# Recognizing a strand edge on a universal stress protein

The exposed edge of a β-sheet poses a particular chemical problem. Its backbone offers hydrogen bonds that almost any strand could make, so a selective partner must also fit the side chains around it. On this universal stress protein from Gammaproteobacteria, those were a mixture of hydrophobic, polar and charged groups, and the partner was a 63-residue minibinder.

Target sequence: MSEYTHILVPVDLRQHSHIVLKRAAFTAALHKARMTVLHVVEYLPLDPVGDTLSPTPMEVTDELAKQAESRLAELCEELSIQPQHQIVRIGATQDEIVEVAKEQQADLIVIGNHERHGIGVLFSRTEDRVLHSATCDILAVHLPTD

Starting binder sequence: MFTEKQIEELKKFAEENGVEEVLELKDEEGKPVVSILFRKTEENSDKIVDKYKEFIKFIKKLQ

In the starting complex, binder V34, I36 and F38 formed backbone hydrogen bonds with target H142, A140 and I138. The binder's second helix lay beside target L131 and H132, and its first strand approached target R23.

Every structure and outcome here came from computation, not from laboratory measurement. All mutations were in the binder, and each variant was compared with the parent sequence, the best design at that point.

## 1. S45H/D46E/K60R

In the second helix, S45 grazed target L131 and H132, D46 hydrogen-bonded to H132, and K60 lay against target E115 and L122. With S45H/D46E/K60R in place, predicted binding was about the same as for the parent sequence.

H45 only grazed L131, E46 touched H132 without the hydrogen bond, and R60 formed a salt bridge with E115. Binder K53 paired with target D128, while binder K40 and I48 lost contacts around target L131. Gains and losses may have cancelled.

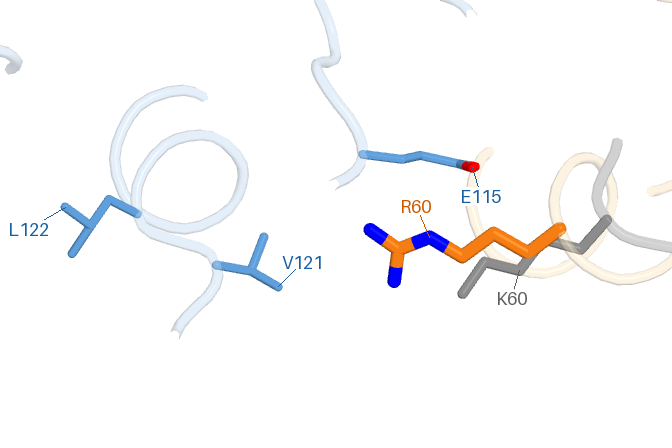
K60R near target E115, V121 and L122, with the old side chain gray, the new one orange and target residues blue. The close-ups each come from a single predicted structure, whose polar contacts are dashed; the description keeps to bonds found in a majority of the models.

## 2. V33E/L37V

On the pairing strand, V33 rested against target I19 and L37 against target L139. According to the prediction, V33E/L37V bound worse than the parent sequence.

E33 shifted to target R23 without forming a salt bridge, and V37 still reached L139. Both mutations removed hydrophobic surface, a plausible cause, although their effects were not separated.

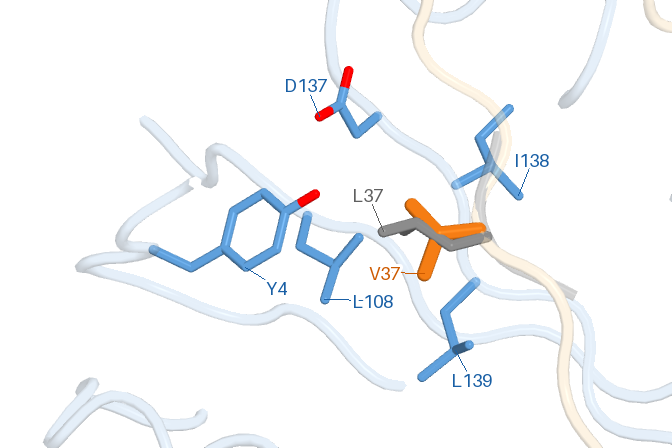
L37V near target Y4, L108, D137, I138 and L139.

## 3. K60R

K60, in contact with target E115 and L122, was next mutated alone. The modelled K60R variant associated with the target as readily as the parent sequence.

R60 made the salt bridge to E115 and kept the L122 contact. An ion pair near the end of a helix may barely repay the cost of shedding water and immobilizing a long side chain.

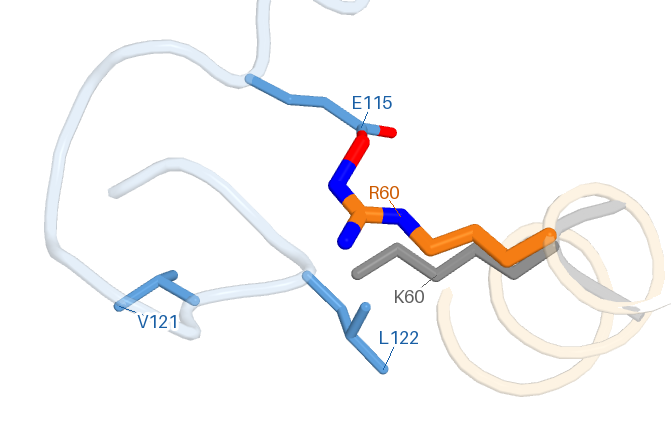
K60R near target E115, V121 and L122.

## 4. L25I/E28T

L25, on the first strand, touched target R23 and F26, and the loop residue E28 formed a salt bridge with target K22. With L25I/E28T in place, predicted binding was essentially unchanged.

I25 preserved the leucine's contacts, whereas T28 only brushed target H18 and K22. The lost salt bridge apparently contributed little.

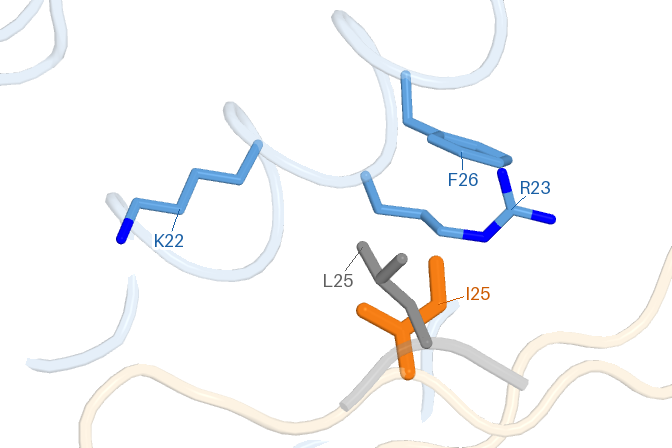
L25I near target K22, R23 and F26.

## 5. I36E/L37I/F38S

I36 and F38 paired through their backbones with target A140 and I138, while the side chains of L37 and F38 met target L139 and L131. The prediction had I36E/L37I/F38S binding far worse than the parent sequence.

No reliable bound arrangement emerged, so new contacts could not be assigned. Glutamate and serine retain the backbone groups needed for pairing, which suggested that the strand also depended on hydrophobic side chains, either to cover the target or to support the binder's fold.

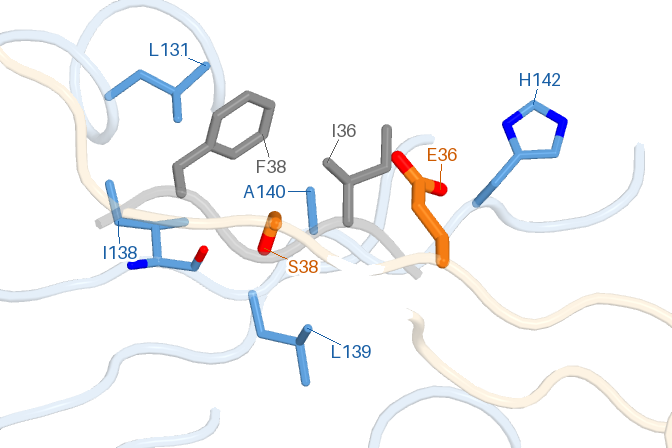
I36E and F38S laid onto the parent's pose, near target L131, I138, L139, A140 and H142.

## 6. E24V

E24, on the first strand, had no persistent contact with the target. The modelled E24V variant associated more readily and became the parent sequence.

V24 made no persistent contact either, so the interface did not explain the gain. Valine favors β-structure and may have steadied the strand.

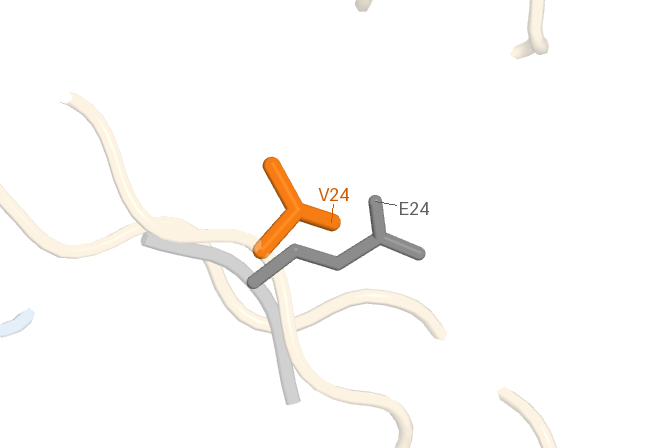
E24V, with no target residue close enough to be drawn.

## 7. V24E/V49I

This variant restored glutamate at the noncontacting position 24 and enlarged V49, which lay against target L131 and H132. With V24E/V49I in place, predicted binding matched that of the parent sequence, which was retained.

I49 touched the same residues, and E24 stayed clear of the target. Either isoleucine offset the reversion or the advantage of V24 was less secure than it had appeared.

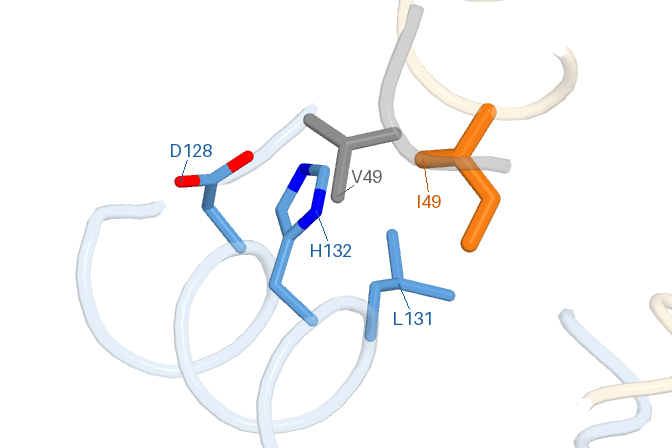
V49I near target D128, L131 and H132.

## 8. S45L

In the current parent, S45 touched target H132 and hydrogen-bonded to its backbone. According to the prediction, S45L bound worse than the parent sequence.

Leucine kept the contact but could not make the hydrogen bond, and binder I48 and V49 both lost hold of target L131. Since histidine had been tolerated here alongside other mutations, size alone was an unlikely explanation; the position may prefer a polar group.

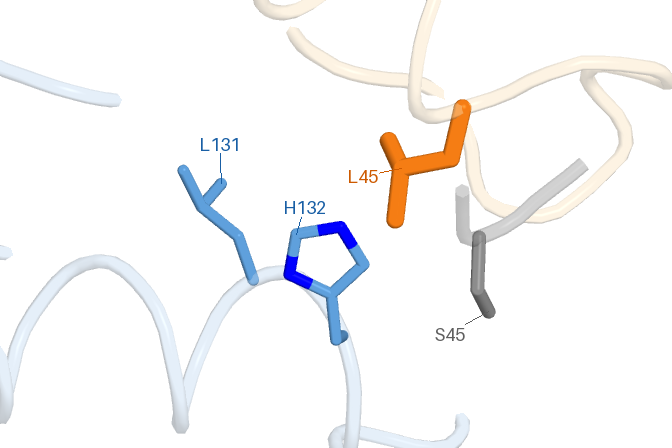
S45L near target L131 and H132.

## 9. S35I/K40Q

S35 hydrogen-bonded to target R23 and lay against target L139 and V141. K40, in the loop after the pairing strand, hydrogen-bonded to the backbone of target L131, H132 and A134. The modelled S35I/K40Q variant associated as readily as the parent sequence.

I35 touched the same residues without the hydrogen bond. Q40 kept the bond to A134 and the main-chain bond to target D137. A neutral donor may have partly replaced lysine, or added hydrophobic contact at position 35 may have masked a loss.

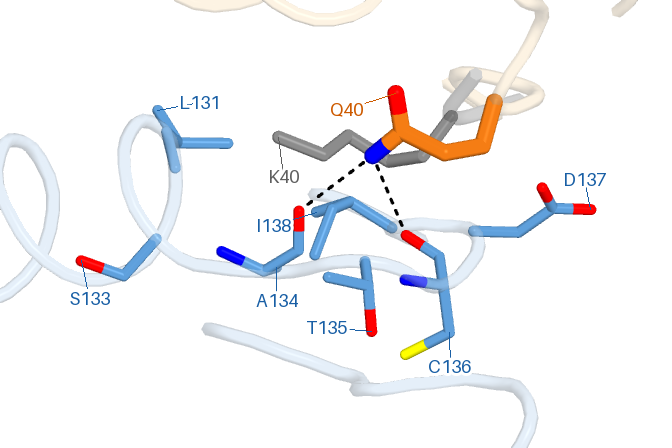
K40Q near target L131, S133, A134, T135, C136, D137 and I138.

## 10. V34Y/K60T

V34 paired with the backbone of target H142, and K60 now touched target E115 and hydrogen-bonded to the backbone of target G120. With V34Y/K60T in place, predicted binding was weaker than for the parent sequence.

Y34 preserved the pairing, but T60 scarcely reached target E115 and V121, and binder S45 lost contact with target H132. Threonine was perhaps too short for a position that accepted lysine and arginine, though the bulky tyrosine could also have been responsible.

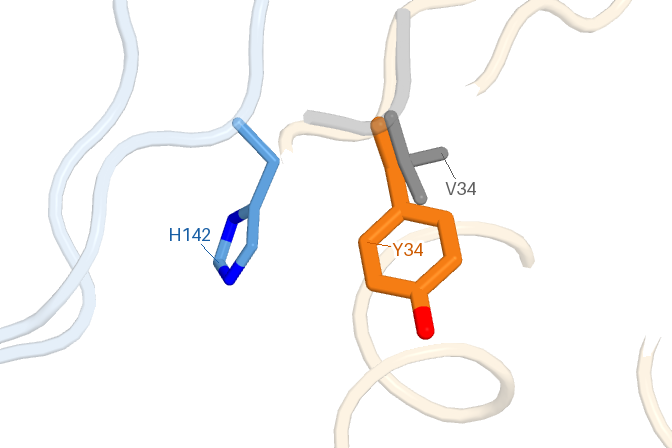
V34Y near target H142.

## 11. E28S/Y52A/I59V

E28 paired with target K22, and I59 touched target H142. Y52, in the second helix, hydrogen-bonded to target N113 and spread across target F123, E127, L131 and A140. The prediction had E28S/Y52A/I59V binding worse than the parent sequence.

S28 lost the salt bridge, V59 still met H142, and A52 retained only F123. Because the K22 bridge had seemed dispensable in variant 4, removal of the broad aromatic side chain was the likeliest cause, although it was not tested alone.

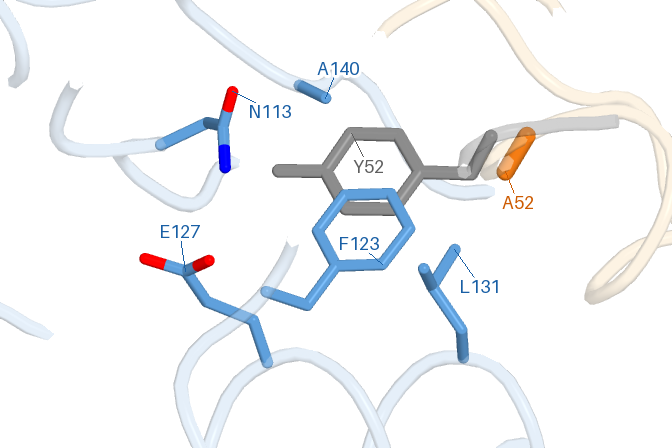
Y52A near target N113, F123, E127, L131 and A140.

## 12. K53R/I59M

Along the second helix, K53 rested against target F123 and I59 against target H142. The modelled K53R/I59M variant associated more readily and became the parent sequence.

R53 kept the F123 contact and added a salt bridge to target D128, while M59 stayed on H142. Arginine can lie against an aromatic ring while engaging a carboxylate, and flexible methionine can adapt to an imidazole. Neither could be credited alone, particularly as lysine had reached D128 in earlier variants without a net gain.

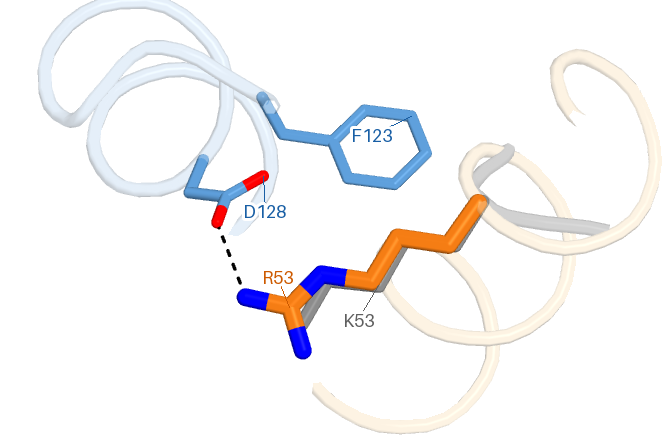
K53R near target F123 and D128.

## 13. K40M/I48L/R53L

K40 bonded to the backbone of target L131, H132 and A134, I48 touched L131, and R53 engaged target F123 and D128. With K40M/I48L/R53L in place, predicted binding was far weaker than for the parent sequence.

M40 lost the lysine's side-chain hydrogen bonds, L48 made no lasting target contact, and L53 kept F123 but could form no salt bridge. Binder F38 also left target L131. Polar anchoring and hydrophobic cover failed together, which probably explained the size of the loss.

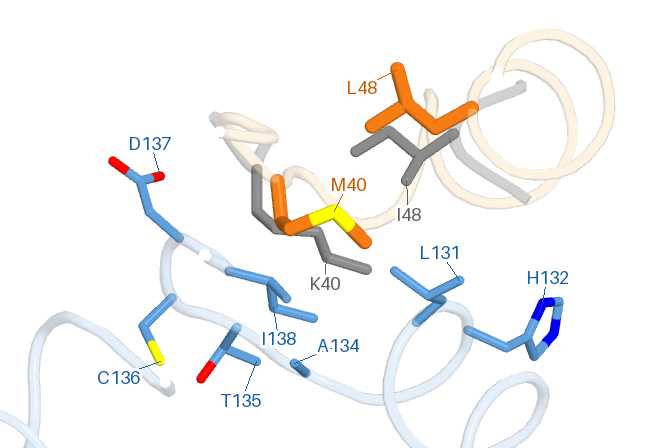
K40M and I48L near target L131, H132, A134, T135, C136, D137 and I138.

## 14. I48T

I48, the helix residue resting on target L131, was then mutated alone. According to the prediction, I48T bound worse than the parent sequence.

T48 had no persistent target contact, and binder K40 and S45 lost their hydrogen bonds to the backbone of target H132. Leucine had also missed L131, so isoleucine's shape as well as its hydrophobicity may have helped seat this end of the helix.

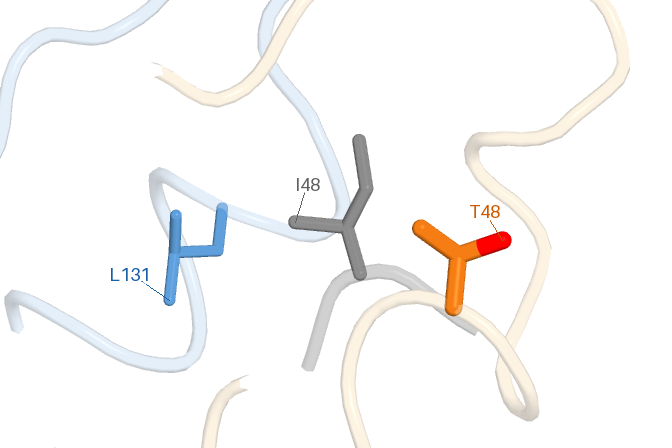
I48T near target L131.

## 15. K5E/I56M/K60R

K5, in the first helix, lay away from the interface, I56 touched target F123, and K60 now only skimmed target V121. The modelled K5E/I56M/K60R variant associated about as readily as the parent sequence.

E5 remained out of contact, M56 turned to target N113 and E115, and R60 merely brushed E115. This end of the second helix seemed able to exchange partners at little cost.

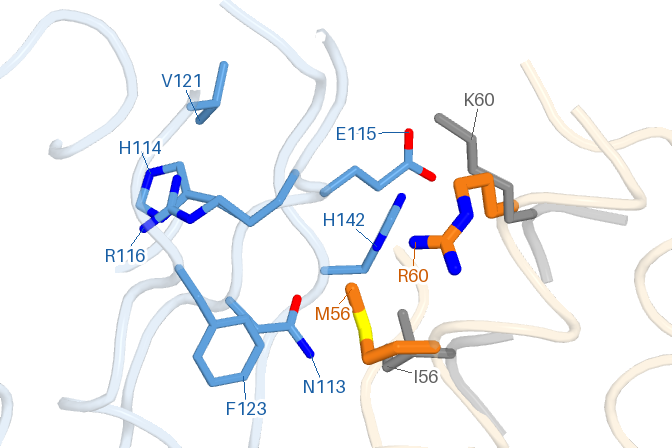
I56M and K60R near target N113, H114, E115, R116, V121, F123 and H142.

## 16. V22M/S35A/E43G

Neither V22 on the first strand nor E43 in a loop had a persistent target contact, whereas S35 bonded to target R23 and touched target L139 and V141. With V22M/S35A/E43G in place, predicted binding was stronger, and this variant became the parent sequence.

A35 gave up the hydrogen bond but stayed on L139 and V141. Binder F38 gained contact with target A140, and binder F55 with target H142. A methyl group may have suited the hydrophobic patch better than a hydroxyl, although M22 and G43, both out of contact, could have acted through the fold.

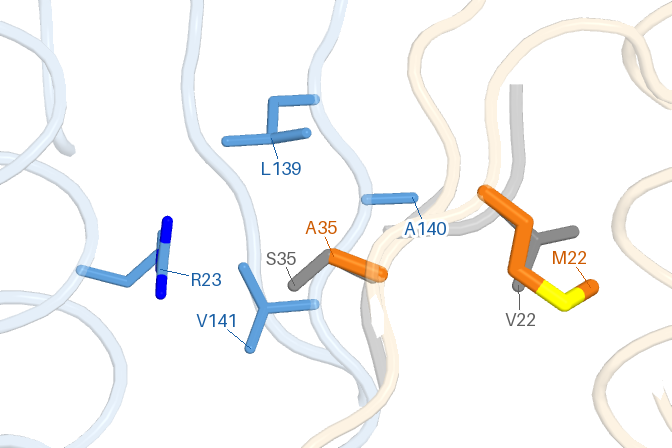
S35A and V22M, shown with target R23, L139, A140 and V141.

## 17. N17Q

N17, in the first helix, made no lasting contact with the target. The prediction had N17Q binding worse than the parent sequence.

Q17 made none either, yet binder F55 left target H142 and binder K60 lost a salt bridge with target E115. The contacts did not reveal how the mutation produced these indirect changes.

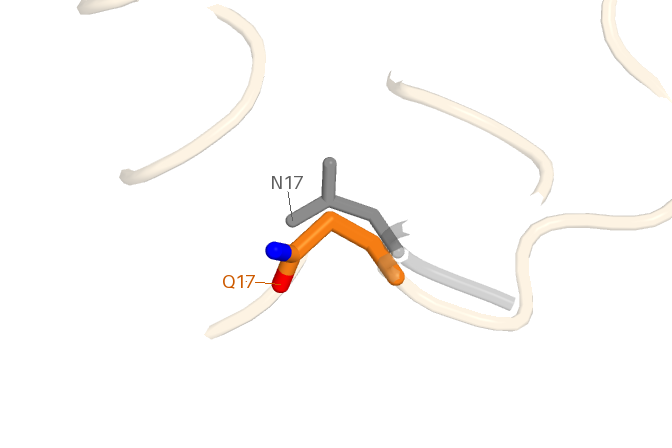
N17Q, with no target residue close enough to be drawn.

## 18. L23P/K40R

L23, on the first strand, grazed target L139, and K40 held the backbone of target L131, H132 and A134. The modelled L23P/K40R variant associated far less readily than the parent sequence.

P23 touched target R23 and formed a backbone hydrogen bond with it, while R40 bonded to the backbone of target V130, L131, A134 and C136. Binder R53, however, lost its salt bridge to target D128, and binder F38 left target A140. Proline lacks an amide hydrogen and may have distorted the strand, or arginine may have displaced the loop; the new hydrogen bonds did not compensate.

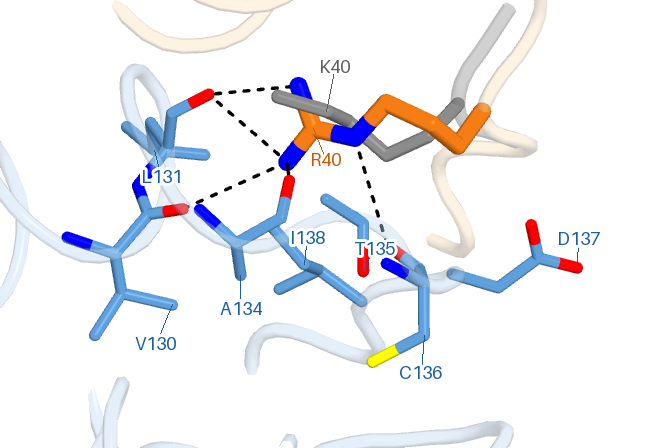
K40R near target V130, L131, A134, T135, C136, D137 and I138.

## The resulting design

The best design was variant 16, carrying V22M/E24V/S35A/E43G/K53R/I59M. It was predicted to bind far better than the starting design, with a confidently modelled interface.

Final binder sequence: MFTEKQIEELKKFAEENGVEEMLVLKDEEGKPVVAILFRKTEGNSDKIVDKYREFIKFMKKLQ

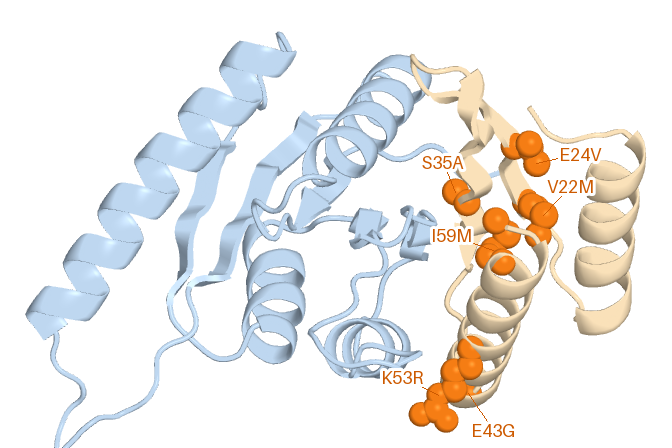
The whole final complex, with the target pale blue, the binder pale orange and side chains that differ from the start as orange spheres.

## What this target wanted from a binder

The predictions favored a hydrophobic strand, with binder V34, I36 and F38 paired to the backbone of target H142, A140 and I138. Binder V33 covered target I19, and binder A35 and L37 covered target L139. Around target L131, the preferred binder residues were aromatic at 38 and 52, isoleucine at 48, and valine or isoleucine at 49.

At the rim, the predictions favored polar binder residues: lysine at 40, with glutamine tolerated in combination, and serine at 45, both reaching the target backbone near H132. Arginine at 53, facing target D128, was favored together with methionine at 59 against target H142. Salt bridges from binder positions 28 and 60 appeared optional.

Predicted binding suffered in variants that made the pairing strand more polar, removed the ring at 52, replaced isoleucine at 48, put purely hydrophobic side chains at the polar anchors, or combined proline at 23 with arginine at 40. Many of these changes came in groups, so individual blame remained uncertain. Positions outside the interface also mattered, and added hydrogen bonds or salt bridges did not by themselves improve the prediction.